Fitting a minibinder to a PhoU helical surface

A phenylalanine with a glutamate one helical turn away on either side marks this site on the PhoU domain-containing protein from Synergistaceae bacterium. The starting binder, a 65-residue design with two helices, lays a leucine and a tryptophan against that ring.

Target sequence: MNGVGDIERIGDHAQNLIELYDYKRENGVVFSPLARGEFEDMFRTVERAVCLSLESFAEEDPAKAHEVIDVLEEEIDSKEQSMRKSHIERLNHGECNPQSGVIFIDILSNMERIGDHAHNFAFIALDIAKLHA

Starting binder: YREILEAFRLVQRGLFLLWQQNVRHAAAAGEISEAEARRRIREQRRSNRETRERLRAQVEARARR

Predicted starting complex, target first:
């Protein structure tokens, strides 16, 4: 079952987030109020996508899988694009030091990757539910 | 199945650590009160535990089928 790889990747990217937290803390990196708000929006969406994806597999629940596939994945992609564009503008105008920018982008990339793998796993869960129906 | 539970635990931890630091920074900047920051952090921690326990029950129920 190909879903094992997606679970492993989710864990890898989550571990990267923990390491980025440690780095952010050790270096005193503080994000702007706008960036913090963007992070919270992305955080809520990614967490929900992962949770529903895993629950759809555990319960063989097509409705949860469809919410990930049809709604949450699109929201994650949209938020990632917006946050990346907003961040590049801040960096170009000297409103963010390069170290903070690298960390912000790395965090964003790992969150998007988690969403990607949750999306892939939801498809697998949906396929399994179809086979058992 | 243990891999599913561990992956979710790691996601919750990574996201929570980054999020709570942002909440604390918002409080330090005066955007929210310290009491509100503590309330948000406590509520998120409780919500994370409840969600993780629910997922574990679902995974364990599936394993018994």
């Amino acid at each position: 079952m190909n879903g094992v790889g997606d679970i492993e990747r989710i864990g890898d990217h989550a571990q990267n987030l923990i390491e980025l937290y440690d780095y952010k803390r050790e270096n005193g990196v503080v994000f702007s109020p706008l960036a913090r708000g963007e992070f919270e929006d992305m955080f809520r969406t990614v967490e929900r996508a992962v949770c529903l994806s895993l629950e759809s597999f555990a319960e063989e629940d097509p409705a949860k899988a469809h919410e990930v596939i049809d709604v949450l994945e699109e929201e994650i992609d949209s938020k990632e694009q917006s946050m990346r564009k907003s961040h590049i503008e801040r960096l170009n105008h000297g409103e963010c030091n390069p170290q903070s920018g690298v960390i912000f982008i790395d965090i964003l990339s790992n969150m998007e990757r988690i969403g990607d793998h949750a999306h892939n796993f939801a498809f697998i869960a949906l396929d399994i539910a179809k086979l058992h129906a | 199945y243990r891999e599913i539970l561990e992956a979710f635990r790691l996601v919750q931890r990574g996201l929570f650590l980054l999020w709570q630091q942002n909440v604390r920074h918002a409080a330090a900047a005066g955007e929210i009160s310290e009491a509100e920051a503590r309330r948000r952090i406590r509520e998120q921690r409780r919500s994370n535990r409840e969600t993780r326990e629910r997922l574990r029950a679902q995974v364990e129920a599936r394993a018994r089928r």

Every structure here is computed, and every effect on binding comes from a model's assessment of the interface, with nothing measured. Each variant is made by editing the best binder so far, the incumbent, and is compared with it.

1. Problem: What does N22E do on the binder's first helix? Solution: Predicted stability is about the same, so the starting design remains the incumbent. Binder N22 hydrogen-bonds to target K24 and rests against R36. Glutamate forms salt bridges with both and reaches the F31 backbone. The cost of stripping water from these charges may offset the new bonds.

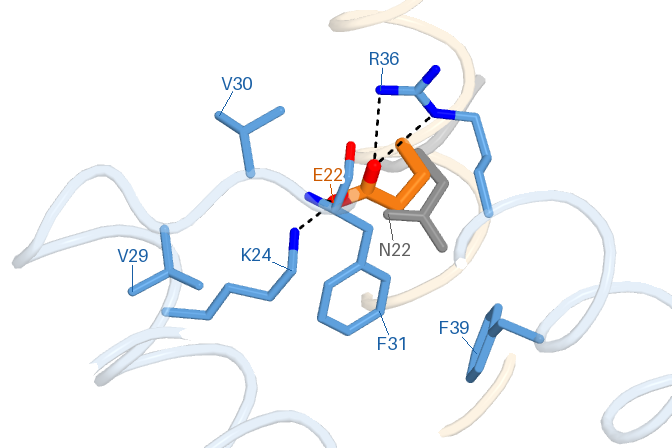
N22E beside target K24, F31 and R36, with the old side chain gray, the new one orange and target residues blue. In every panel, a dashed line is a polar contact in that particular model; the text follows the consensus of the predictions, so the two can differ.

2. Problem: How does N48D/V59F/R62L fare on the second helix? Solution: It is predicted to stabilize the complex and becomes the incumbent. Binder V59 only grazes target A58, whereas F59 lies against L54, F57 and A58. L62 stays on target F57 but gives up arginine's backbone hydrogen bond and its salt bridge to E60. D48 sits near the like charge of target E47. Better nonpolar coverage is a plausible cause, though no edit is isolated.

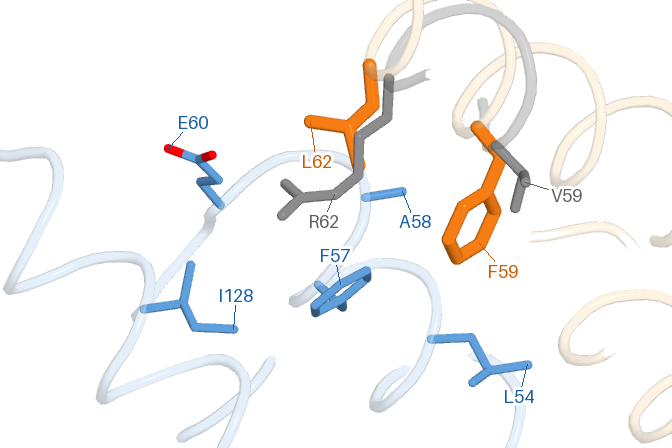
V59F and R62L near target L54, F57, A58 and E60.

3. Problem: What follows from I4A, near the binder's N-terminus? Solution: The variant scores below the incumbent and is dropped. Isoleucine nestles against target I7 and L54, which alanine scarcely reaches. That lost contact may be the cost, at least in this sequence context.

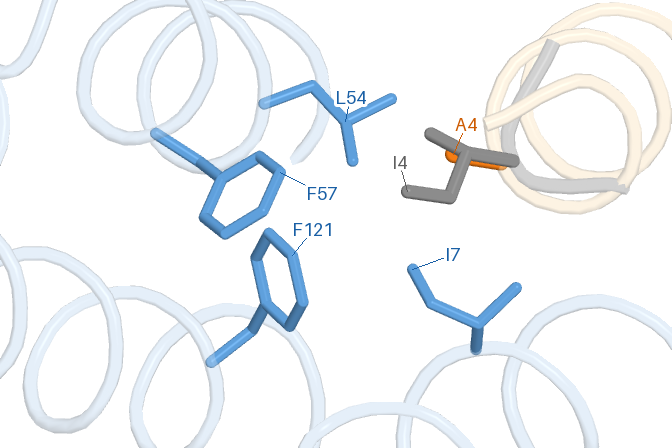
I4A alongside target I7, L54 and F57.

4. Problem: Does L15I matter in the middle of the first helix? Solution: This lone edit is predicted to stabilize the complex, and it is kept. Isoleucine holds leucine's contacts with target F43, E47 and M111 while losing L17. Branching closer to the backbone may suit this largely nonpolar spot, but the contacts alone do not explain the gain.

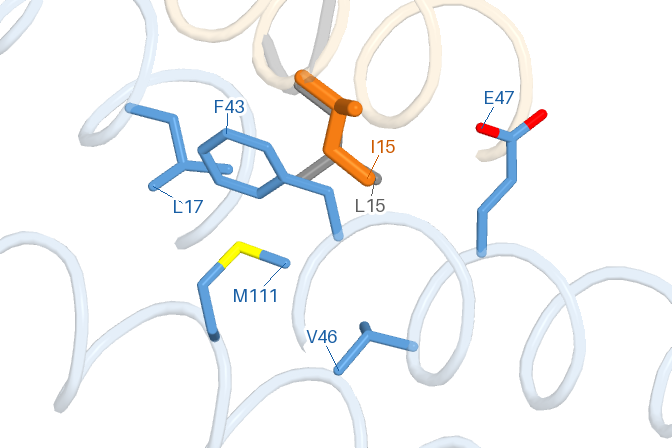
L15I among target L17, F43, E47 and M111.

5. Problem: What happens with N22D/H25D? Solution: The variant scores level with the incumbent, which stays. Both aspartates form salt bridges to target K24. Meanwhile, binder position 25 loses target R36 and binder Q21 lets go of K24, so the changes may cancel.

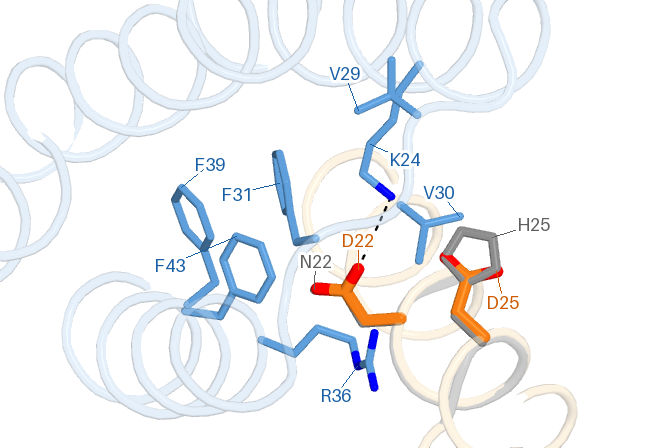
N22D and H25D near target K24, V30 and R36.

6. Problem: How does the pairing I4A/N22D perform? Solution: It is predicted to destabilize the complex greatly and is discarded. Binder A4 retains target I7 but loses L54, and D22 trades a hydrogen bond to target K24 for a salt bridge. These modest changes do not account for so large a drop.

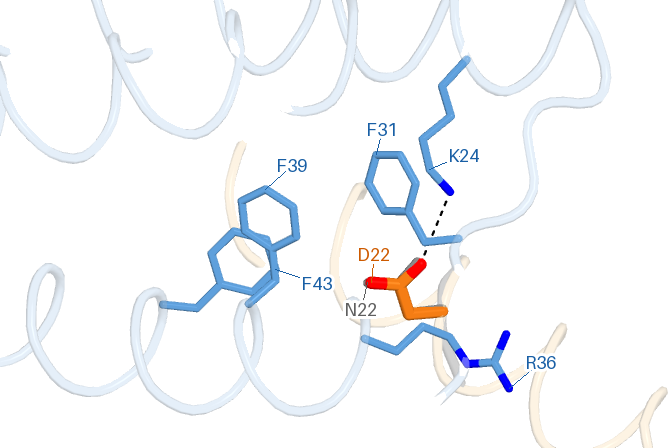
N22D with target K24 and R36 nearby.

7. Problem: And what about Y1M/I4A? Solution: This pair scores above the incumbent and replaces it. Neither tyrosine nor methionine at binder position 1 holds a steady target contact, and A4 only brushes target I7 and L54. Elsewhere, binder F8 gains target E47, V11 gains I114, and Q58 hydrogen-bonds to E55. The binder may settle slightly differently, and the effect of I4A appears to depend on its company.

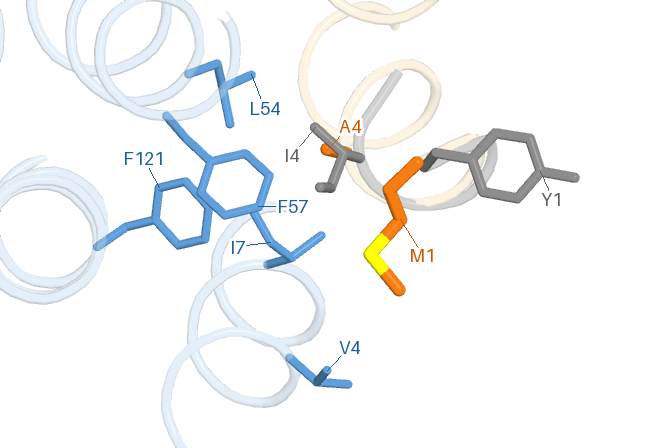
Y1M and I4A near target V4, I7, L54 and F57.

8. Problem: What does I15Y/N22D/H25N bring? Solution: The complex is predicted to be less stable, so the incumbent stands. Tyrosine adds target L17 and V46 to the contacts of binder I15. D22 pairs with target K24, N25 loses R36, and binder E31 slips off target P33. The bulky ring may fit poorly despite touching more, but the three edits cannot be separated.

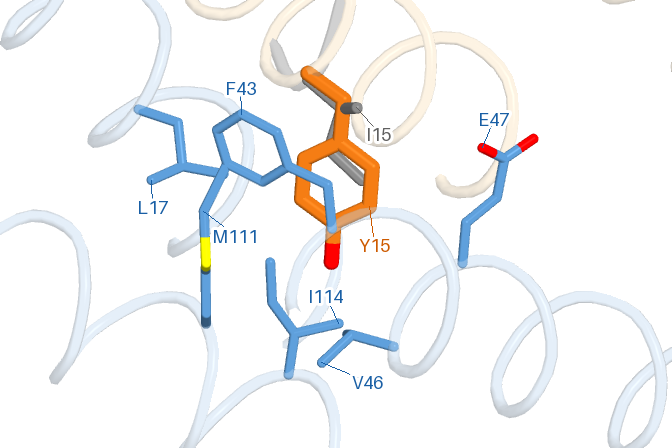
I15Y among target L17, F43, V46, E47 and M111.

9. Problem: Where does E3F/F59Y land? Solution: It lands about even with the incumbent and is not adopted. Binder position 3 hardly meets target I7 with either side chain. Y59 preserves the ring's contacts with target L54, F57 and A58 and adds a hydrogen bond to the L54 backbone, with no evident net benefit.

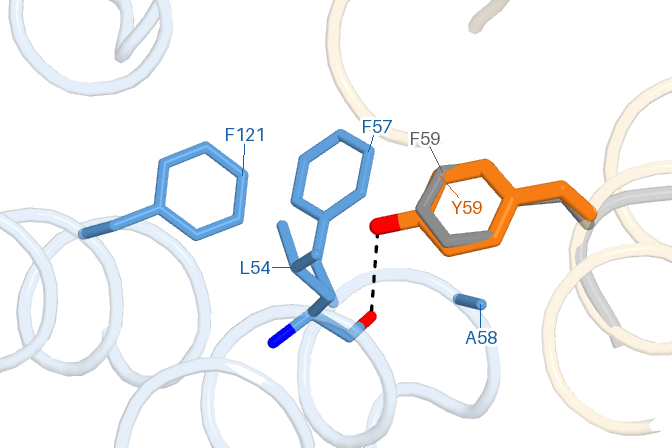
F59Y against target L54, F57 and A58.

10. Problem: What is the effect of F8L/L55V/Q58M? Solution: Little change in stability is predicted, and the incumbent holds. Binder L8 keeps target L54 but loses E47, V50 and C51. V55 loses target E55, and M58 touches E55 and E59 without glutamine's hydrogen bonds. New contacts from binder L10 to target G11 and binder V11 to target V50 may compensate.

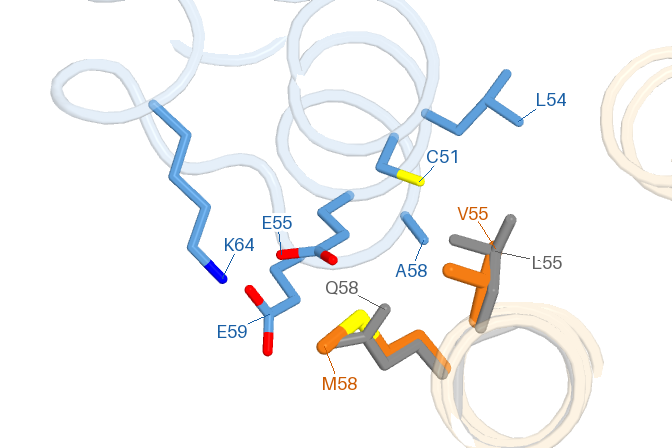
L55V and Q58M near target L54, E55 and E59.

11. Problem: How does L10Y/D48E compare? Solution: The two designs score alike, so nothing is carried forward. Tyrosine, like leucine, only skims target A14, Q15 and I18. Binder E48 escapes the close approach to target E47 but finds no steady partner, which suggests that the like-charge pairing costs little.

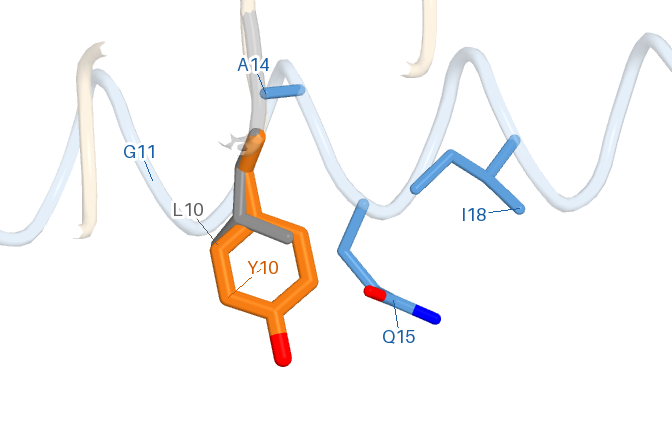
L10Y beside target A14, Q15 and I18.

12. Problem: What comes of V11R/A26E/F59Y? Solution: It scores far below the incumbent and is rejected, and the model cannot place it reliably on the target. In the incumbent, binder V11 touches target I114, A26 grazes R36, and F59 covers the patch around F57. Since F59Y was tolerated in variant 9, suspicion falls mainly on a long, charged arginine in valine's nonpolar spot, although A26E may contribute.

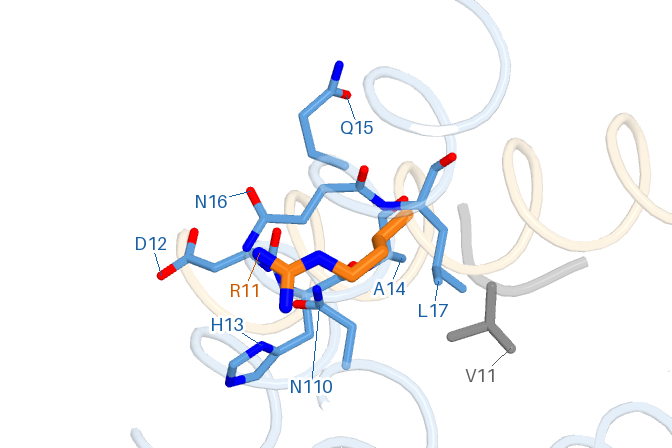
V11R laid onto the earlier design's pose, near target A14, L17 and N110.

13. Problem: How is Q12L/I15R/E31M received? Solution: Strong destabilization is predicted, with no trustworthy pose, and the variant is set aside. The edits remove binder Q12's hydrogen bond to target E47, I15's fit against F43 and M111, and E31's salt bridge to R36. Burying arginine at position 15 is a likely problem, though it is not tested alone.

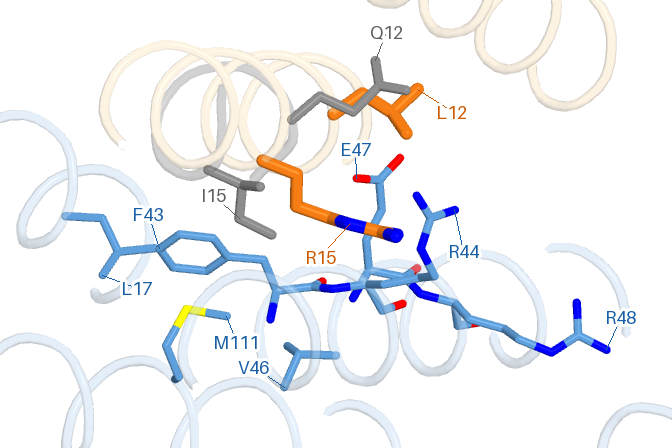
Q12L and I15R laid onto the earlier design's pose, near target F43, E47 and M111.

14. Problem: What does A7D/N22D/L55N do across the two helices? Solution: It falls far below the incumbent and goes no further. Binder D7 puts a charge against nonpolar target I7, while D22 again pairs with K24. N55 loses leucine's hold on target L54 and E55, and binder Q58 also leaves E55. Polar groups facing greasy surface may explain the decline.

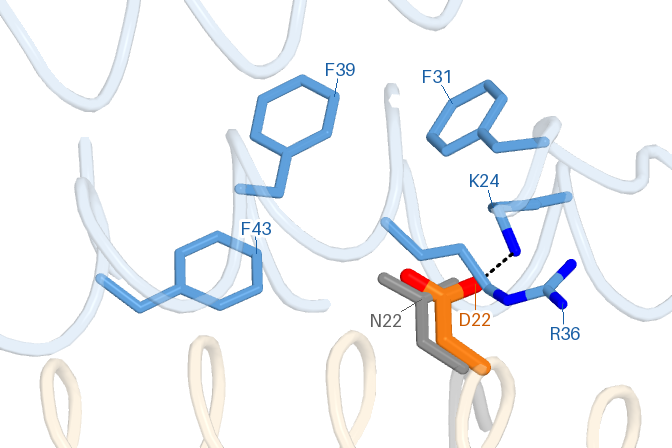
N22D near target K24, F31 and R36.

15. Problem: Does L17Y make a difference? Solution: Predicted stability is essentially unchanged, and leucine stays. Both side chains lie against target I18 and Y21, so the ring finds no new partner.

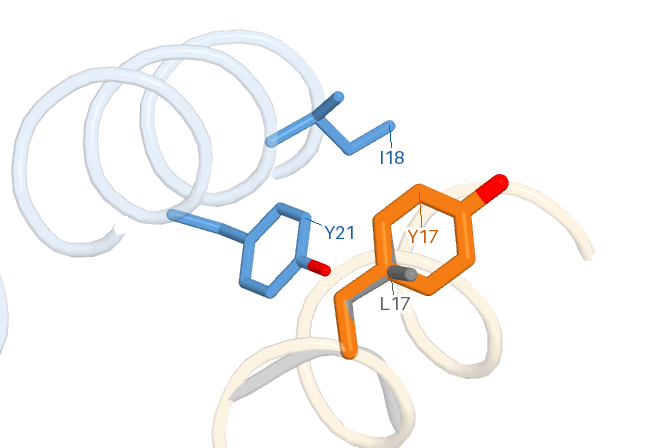
L17Y next to target I18 and Y21.

16. Problem: What about L17R at the same position? Solution: This also ties with the incumbent and is not kept. Arginine retains target Y21 but loses I18. Binder position 17 is probably exposed enough for a charge to remain in water.

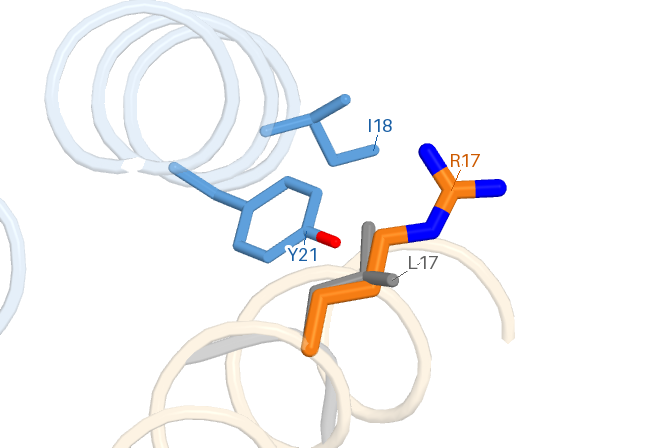
L17R next to target I18 and Y21.

17. Problem: What results from E31A/R54N? Solution: The variant scores about the same, leaving the incumbent in place. Binder E31 had touched target P33 and paired with R36, and binder R54 had paired with target E55. Neither replacement makes a steady contact, so these salt bridges seem to add little together.

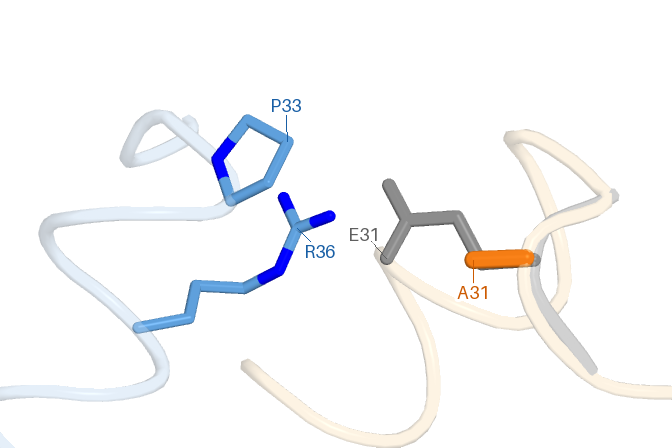
E31A near target P33 and R36.

The best design is variant 7, which carries Y1M/I4A/L15I/N48D/V59F/R62L. It scores far above the start, and its interface is predicted with confidence.

Final binder: MREALEAFRLVQRGIFLLWQQNVRHAAAAGEISEAEARRRIREQRRSDRETRERLRAQFEALARR

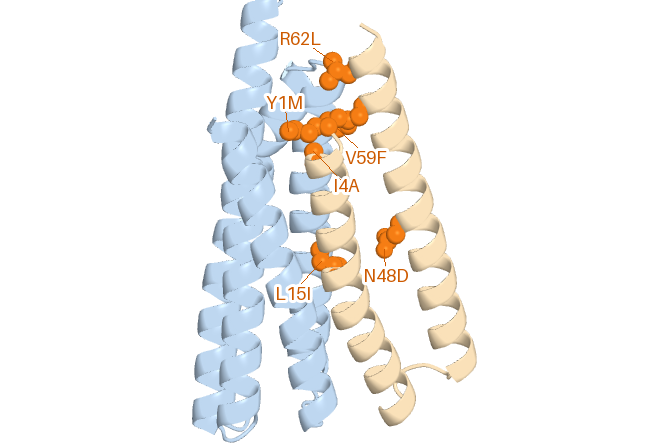
The final complex, with the target pale blue, the binder pale orange and side chains that differ from the start as orange spheres.

The predictions favor a binder that covers this target's nonpolar patches with well-fitted side chains. Binder position 15, against target F43 and M111, does best with isoleucine among the residues tried, the one gain traced to a single edit. Around it, V11 meets target I114, while L18 and W19 share target F43. At the patch formed by target L54, F57 and A58, the favored arrangement has an aromatic ring at binder position 59, with nonpolar residues at 8, 55 and 62. Alanine at binder position 4 is favored only together with M1.

Binder Q21, N22 and H25 supply polar side chains for target K24 and R36, as Q58 does for target E55 and E59. Extra salt bridges to K24 and R36 bring no predicted gain, and binder position 17 accepts varied chemistry. The changes to avoid, judging from variants with several edits, are charges at binder positions 7, 11 and 15, tyrosine at 15, and a small polar residue at 55.